Mutating a nanobody against a Mesotoga UPF0033 protein

The target, a UPF0033 domain-containing protein from Mesotoga: MKPDQLLDMRGESCPIPDIQARKTLENISPGEVLLVIVDYPLSGERIPVSIHKEGHEIIKKIADKYGDIKIYIRRRQNA

The starting binder, a nanobody: QVQLVESGGGLVQTGGSLRLSCAASGRTFSIYLMGWFRQAPGKEREFVSSILLDYDIPFYANSVKGRFTISRDNAKNTVYLQMNSLKAEDTAVYYCAAAGPKITLPSRPSQYDYWGQGTQVTVSS

Predicted starting complex, target first:
């Protein structure tokens, strides 16, 4: 999967990555794929929930052995 | 402190190719993102491409997809921009840029903490 946009929030803890993911998605074009990277486990759990509530698509979430969590999100279409 | 030095600019004919290089020096361990912007006379600085260094994930402006390729040299803190199928509208000063952690949209110039002096690319018909 090749993302169109990036939000790298490694080093941040809740709620900052969640807030920034939601803000960033509103600043990219509908249908674009945002890659979100976090290294705080609770952020990896909260972001998919928040994003789903706002109508965006979680394409996949990948955790690696170094603690980084990559979340691929497709920006929703406008109403 | 990070210093960026671009090279490889020049004059090339439409349809030609050119390869830009950007060497980073100084406290390069703090850099997460490196990339390229360009500025034509009378226009705002425009995103071209960037690469997330540790994962080798590239990002491109729509205007250059399929023609430009960003890459890096793992051993030398250097990124490259291979520019193929060049057009007159690619004429600009190309700036290397670098950012530390906490990246919000690599297409935004305000994301980048360090900038090179620029290298001229001129595409003649």
């Amino acid at each position: 999967m090749k993302p169109d946009q990036l939000l790298d929030m490694r080093g941040e803890s809740c709620p900052i990555p969640d807030i920034q993911a939601r803000k960033t998605l509103e600043n990219i074009s509908p249908g674009e794929v945002l890659l979100v990277i976090v290294d705080y486990p609770l952020s990896g759990e909260r972001i998919p929930v928040s994003i789903h509530k706002e109508g965006h698509e979680i394409i996949k979430k990948i955790a690696d052995k170094y603690g980084d969590i990559k979340i691929y999100i497709r920006r929703r279409q406008n109403a | 402190q990070v210093q960026l030095v671009e090279s490889g600019g020049g004059l090339v004919q439409t349809g030609g190719s050119l390869r830009l290089s950007c060497a980073a020096s100084g406290r390069t361990f703090s850099i997460y993102l490196m990339g390229w912007f360009r500025q034509a006379p009378g226009k705002e600085r425009e995103f071209v491409s960037s690469i997330l260094l540790d994962y080798d994930i590239p990002f491109y402006a729509n205007s250059v997809k399929g023609r430009f390729t960003i890459s890096r040299d793992n051993a030398k803190n250097t990124v490259y921009l291979q520019m193929n199928s060049l057009k007159a509208e690619d004429t600009a000063v190309y700036y290397c840029a670098a950012a530390g952690p906490k990246i919000t949209l690599p297409s935004r110039p305000s994301q980048y903490d360090y900038w090179g002096q620029g290298t001229q690319v001129t595409v003649s018909s």

The site centered on a target strand running from Q5 to D8, flanked by loops bearing P3 and D4 at one end and M9, R10 and E12 at the other. The binder's CDR3 lay against this strand, while its CDR2 spanned the target from P3 to R10 and also reached L35, D64 and D68. Binder K65, in the framework, formed a salt bridge with target D4. Residues are numbered sequentially along each chain, not by an antibody scheme.

All structures and binding effects described here were computed, not measured. Each step applied mutations to the baseline, meaning the best binder up to that point.

Step 1 combined D54G and F59I, and predicted affinity fell far below that of the baseline. Binder D54 had formed a salt bridge with target R10, and the ring of binder F59 had covered target P3 through L6. The variant could not be placed reliably on the target. Losing the charge pair, the broad aromatic surface or both may have been responsible.

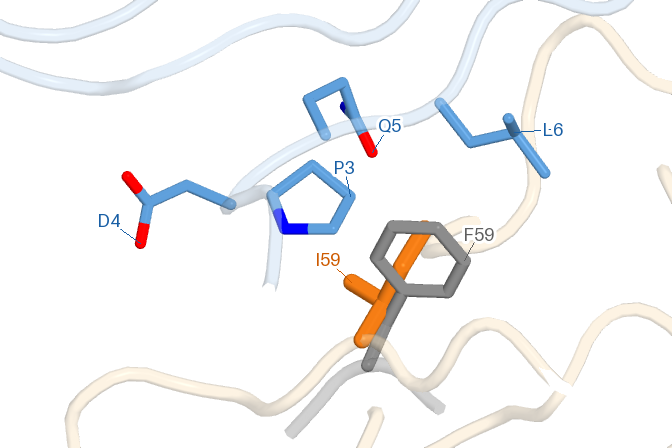
F59I beside target P3, D4, Q5 and L6, with the old side chain in gray, the new one in orange and target residues in blue. Here and below, any dashes link polar atoms that lie close in one sampled model; the text goes by what most predictions agree on, which may be fewer bonds.

For L52F and I103K, in step 2, the computed change in binding was a large decrease. Both original side chains had rested on target L6, and binder I103 had also shared a backbone hydrogen bond with target D8. No convincing complex emerged. A bulkier ring and a new charge were each plausibly a poor match for the nonpolar cluster around target L6.

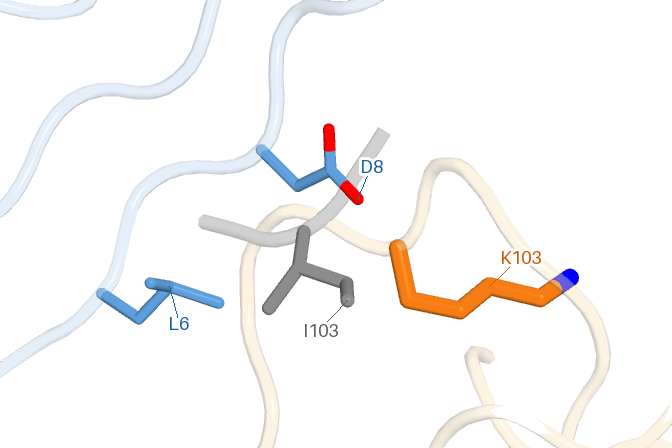
I103K beside target L6 and D8.

In step 3, the variant with Y32K and I57L was predicted to perform far worse than the baseline. Binder Y32 had only grazed target D8 and R10, and the lysine put a positive charge near that arginine. Leucine at 57 kept contact with target P3 but lost L35, and packing shifted at binder Y55, K102 and L105. Repulsion and altered branching were both possible causes, which this step could not separate.

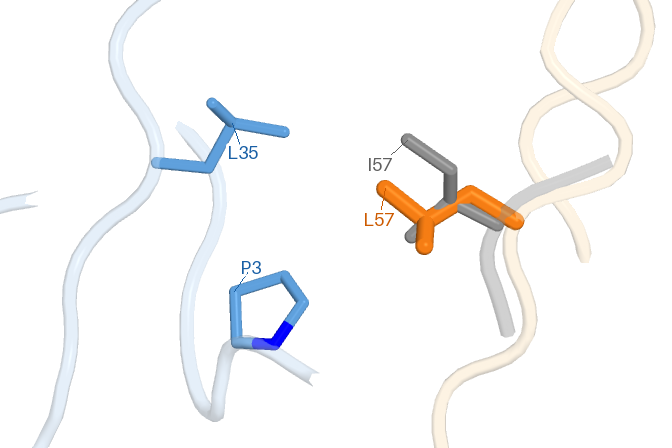
I57L beside target P3 and L35.

Step 4 made F59K alone, and modelled affinity was much lower than the baseline's. With the ring gone from target P3 through L6, the binder had no dependable position. This isolated the importance of binder F59 and suggested that a flexible, charged chain could not replace a flat face spanning several residues.

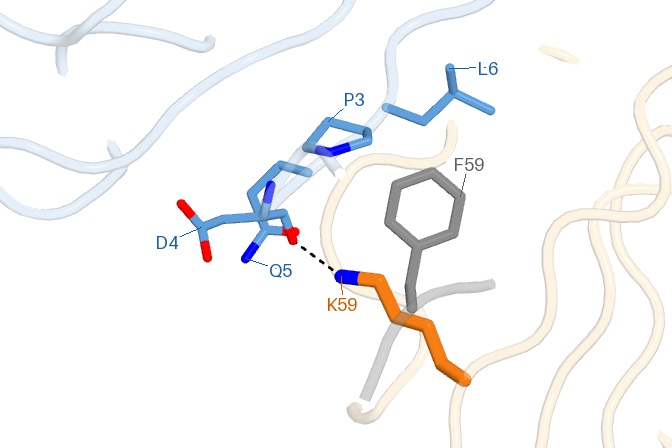
F59K with target P3, D4, Q5 and L6.

P58L and I103F, in step 5, brought a large decrease in predicted binding. Leucine at 58 brushed target P3 as proline had, and phenylalanine at 103 kept both the packing against target L6 and D8 and the backbone hydrogen bond. The contacts did not explain the loss.

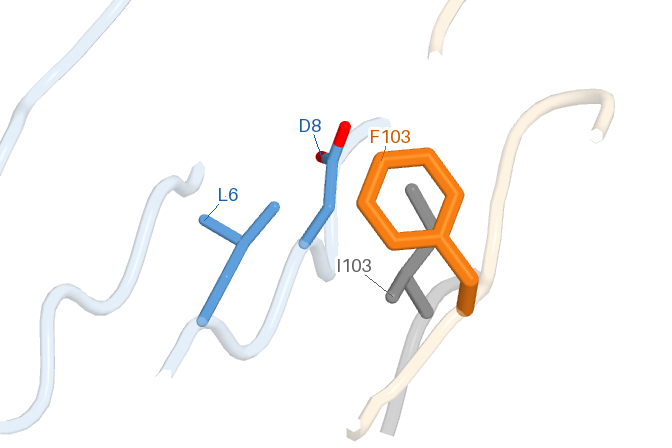
I103F with target L6 and D8.

Step 6 paired D54S with K102S, and the variant fared far worse than the baseline in the prediction. The salt bridges from binder 54 to target R10 and from binder 102 to target E12 both became hydrogen bonds, and packing against E12 disappeared. The short, neutral serines probably offered less attraction and less surface, despite a new contact between binder Y55 and target I37.

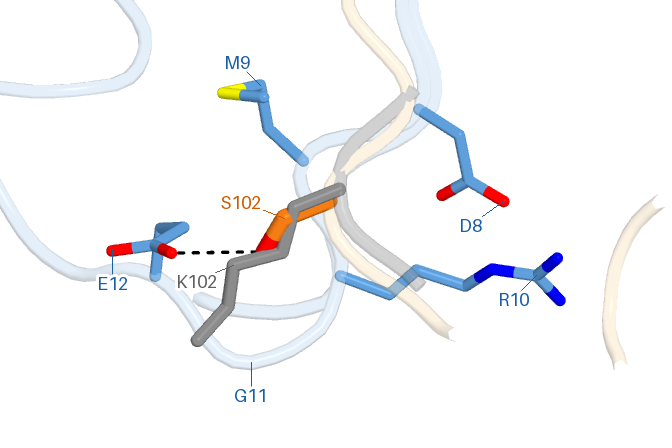
K102S beside the target segment from D8 to E12.

With K102L and S107N, in step 7, predicted affinity was higher than the baseline's. Leucine at 102 gave up the salt bridge to target E12 but still lay against that residue and now reached target M9. Asparagine at 107, like serine, only skimmed target Q5. Added nonpolar contact was the likelier explanation, although neither mutation was tested alone. Both entered the baseline.

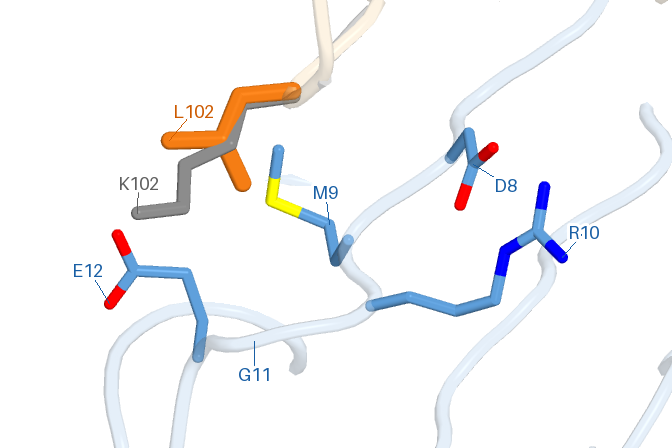
K102L beside the target segment from D8 to E12.

In step 8, the computed effect of Y55R and F59P was a large loss of binding. Binder Y55 had hydrogen-bonded to target D64 and D68 while leaning on D68 and K70, and binder F59 had covered target P3 through L6. No trustworthy arrangement was found without the two rings. Given step 4, losing the phenylalanine might have sufficed, so the arginine's share remained unclear.

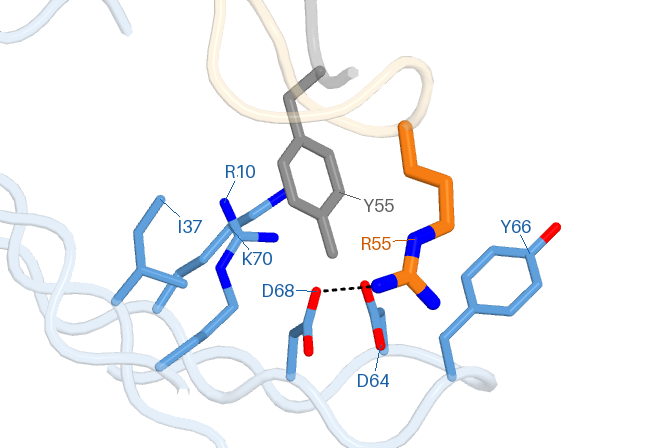
Y55R among target R10, I37, D64, Y66, D68 and K70.

The N107L variant of step 9 was predicted to perform far worse than the baseline. Binder N107 had made only marginal contact with target Q5, yet the variant had no well-defined binding mode. So slight a contact did not account for the result, though the position may favor a polar side chain.

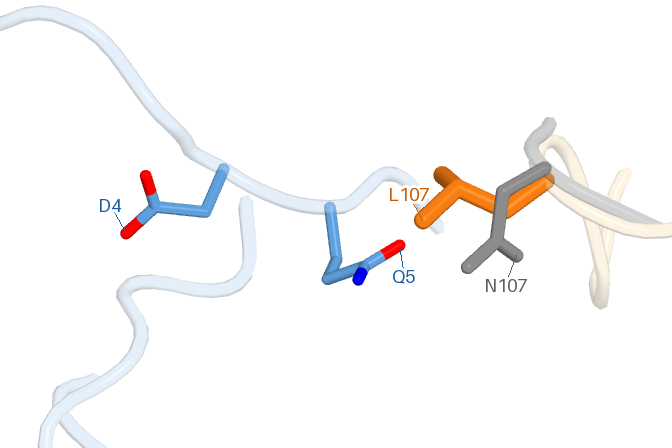
N107L near target D4 and Q5, with the variant laid onto the earlier design's pose.

Step 10 introduced L102N and T104P, and expected affinity dropped far below the baseline's. Binder L102 had packed against target M9 and E12, and binder T104 against target L7. The new complex was too uncertain to interpret. Asparagine offered less nonpolar surface, while proline, which restricts the backbone and lacks an amide hydrogen, may have distorted CDR3.

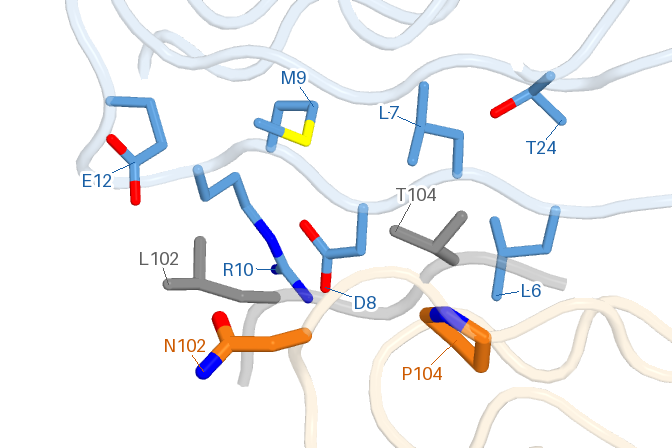
L102N and T104P with target L6 through R10, E12 and T24.

For L52G, in step 11, the predicted change was a large decrease in binding. The leucine had touched target L6, and without it the binder could not be positioned with confidence. Glycine probably left a gap beside that target residue and may also have loosened CDR2.

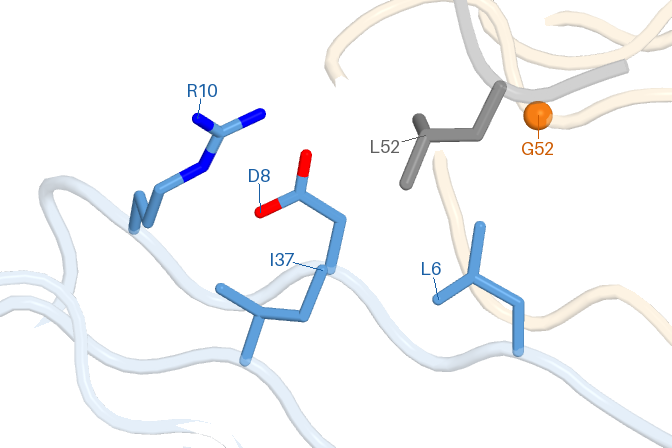
L52G near target L6, D8, R10 and I37.

In step 12, the variant carrying Y32R and P106V was predicted to outperform the baseline. Arginine at 32 lay against target R10, as the tyrosine by then did, and added a salt bridge to target D8 despite the nearby like charge. Valine at 106 stayed on target L6 and gained a backbone hydrogen bond to target Q5, perhaps because replacing proline freed an amide. Binder N107 also bonded to that glutamine, while binder L105 lost target T24. Both mutations were carried forward, their separate contributions unknown.

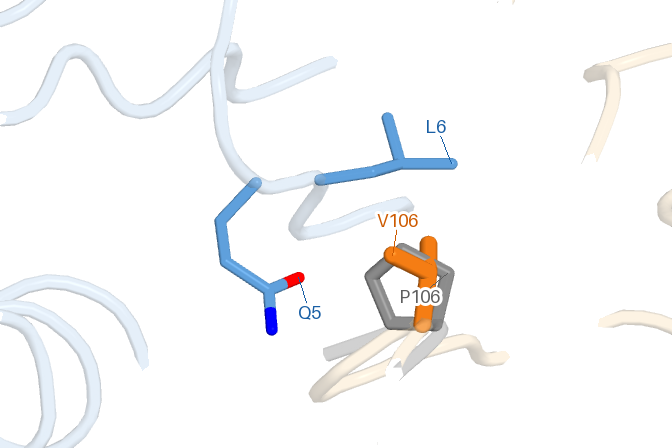
P106V beside target Q5 and L6.

Step 13 made I103A, and modelled affinity was lower than the baseline's. Isoleucine had packed against target L6 and D8 and paired its backbone with D8, whereas alanine merely grazed target L7. The backbone bond vanished although only the side chain had changed, suggesting that packing had held the main chain in place.

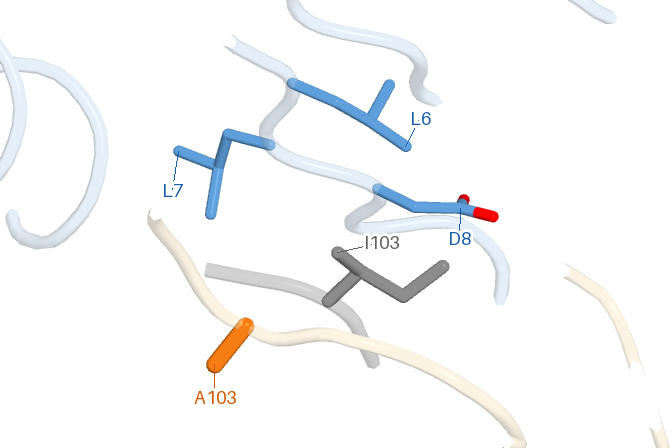
I103A beside target L6, L7 and D8.

T104A, in step 14, gave an increase in predicted binding. Threonine had pressed against target L7, while alanine made only light contact with target L6, L7 and T24. Its binder neighbor L105, however, gained a backbone-to-backbone hydrogen bond with target L6 and recovered target T24. The smaller side chain apparently let CDR3 settle against the strand, and the mutation joined the baseline.

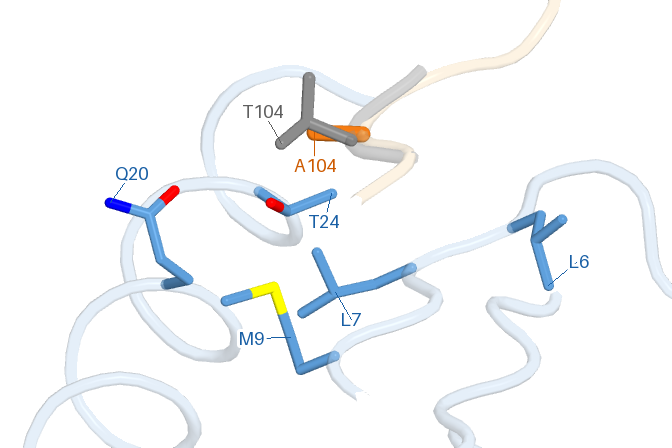
T104A with target L6, L7, M9, Q20 and T24.

Step 15 combined F59Q and N107T, and the variant did far worse than the baseline in the prediction. Threonine preserved the hydrogen bond to target Q5, but glutamine kept only target P3 from the ring's footprint. Binder P58 picked up target K2, while binder R32 and L102 lost some packing and L105 lost its backbone bond to target L6. Removal of the ring was the likelier cause, in line with step 4, though threonine could have contributed.

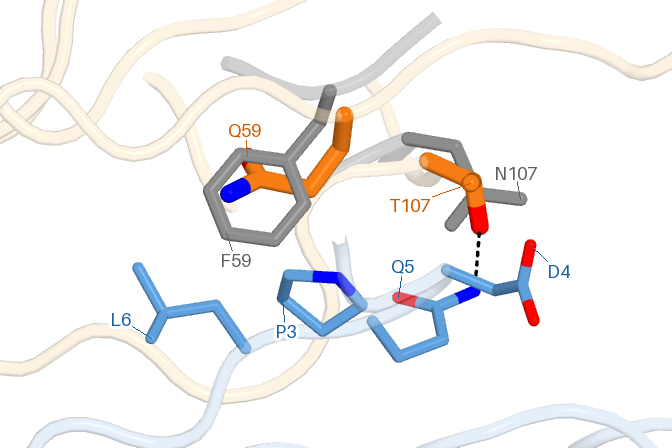
F59Q and N107T with target P3, D4, Q5 and L6.

With R32K, in step 16, predicted affinity was about the same as the baseline's, and the arginine was retained. Lysine made no persistent target contact, so the salt bridge to target D8 and the packing against target R10 were lost at little apparent cost. Repulsion from R10 may have offset their value. The result also cast doubt on position 32 as the main cause in steps 3 and 12.

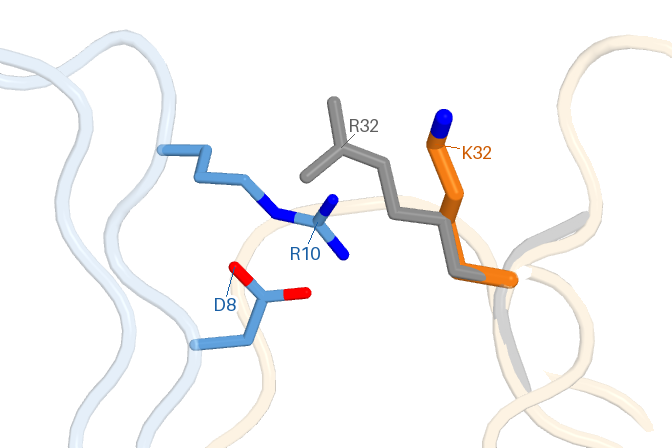
R32K near target D8 and R10.

For D54E and Y55R, in step 17, the computed change was a large decrease in binding. Glutamate kept the salt bridge to target R10, and arginine formed salt bridges with target D64 and D68. The arginine also approached the positive target R10 and exchanged packing on target D68 and K70 for Y66, while binder L102 lost target M9. The added charge pairs seemingly could not make up for repulsion and altered fit, though neither mutation was isolated.

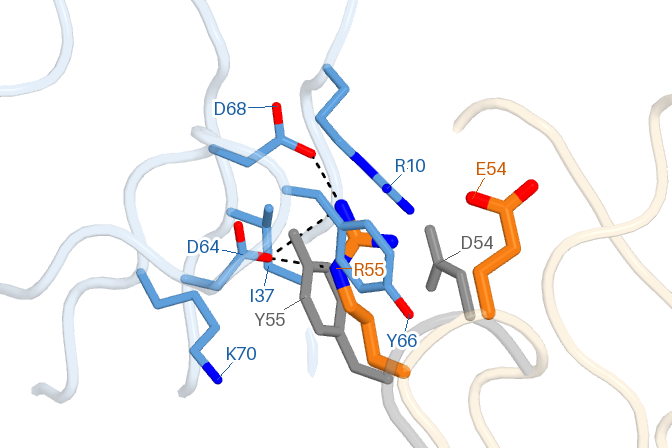
Y55R and D54E among target R10, I37, D64, Y66, D68 and K70.

The best design was the baseline reached in step 14, which carried Y32R, K102L, T104A, P106V and S107N and was predicted to bind far better than the start.

Its sequence: QVQLVESGGGLVQTGGSLRLSCAASGRTFSIRLMGWFRQAPGKEREFVSSILLDYDIPFYANSVKGRFTISRDNAKNTVYLQMNSLKAEDTAVYYCAAAGPLIALVNRPSQYDYWGQGTQVTVSS

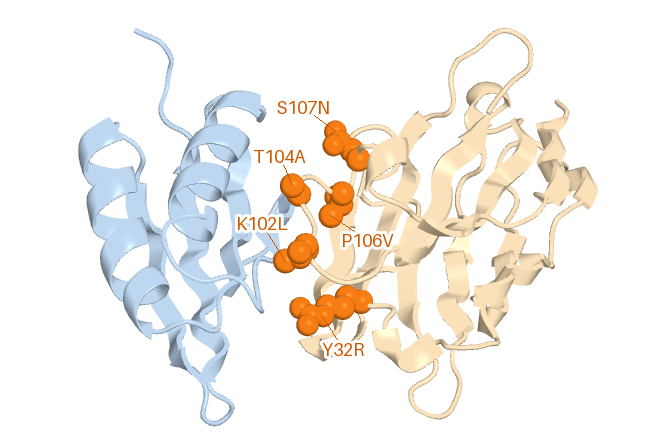
The whole final complex, with the target in pale blue, the binder in pale orange and side chains that differ from the start as orange spheres.

The predictions favored a binder that surrounded target L6 with nonpolar side chains and paired its CDR3 backbone with the target strand from Q5 to D8. Single mutations supported an aromatic ring at binder 59, leucine at 52, isoleucine at 103, a small residue at 104 and a polar one at 107. Paired mutations pointed less directly to leucine at 102, against target M9 and E12, and valine in place of proline at 106. The favored designs also kept binder D54 opposite target R10, Y55 on target D64 and D68, and I57 on target P3 and L35. Binder L105 and K65 made contacts but were never varied, and position 32 accepted arginine or lysine.

The predictions disfavored removing the ring at binder 59, stripping the side chains at 52 or 103, and placing leucine at 107. With less certainty, because the mutations came in pairs, they also disfavored charge or extra bulk at 103, short polar residues at 102, proline at 104 and arginine at 55. Overall, they rewarded close packing and backbone hydrogen bonds more consistently than additional salt bridges.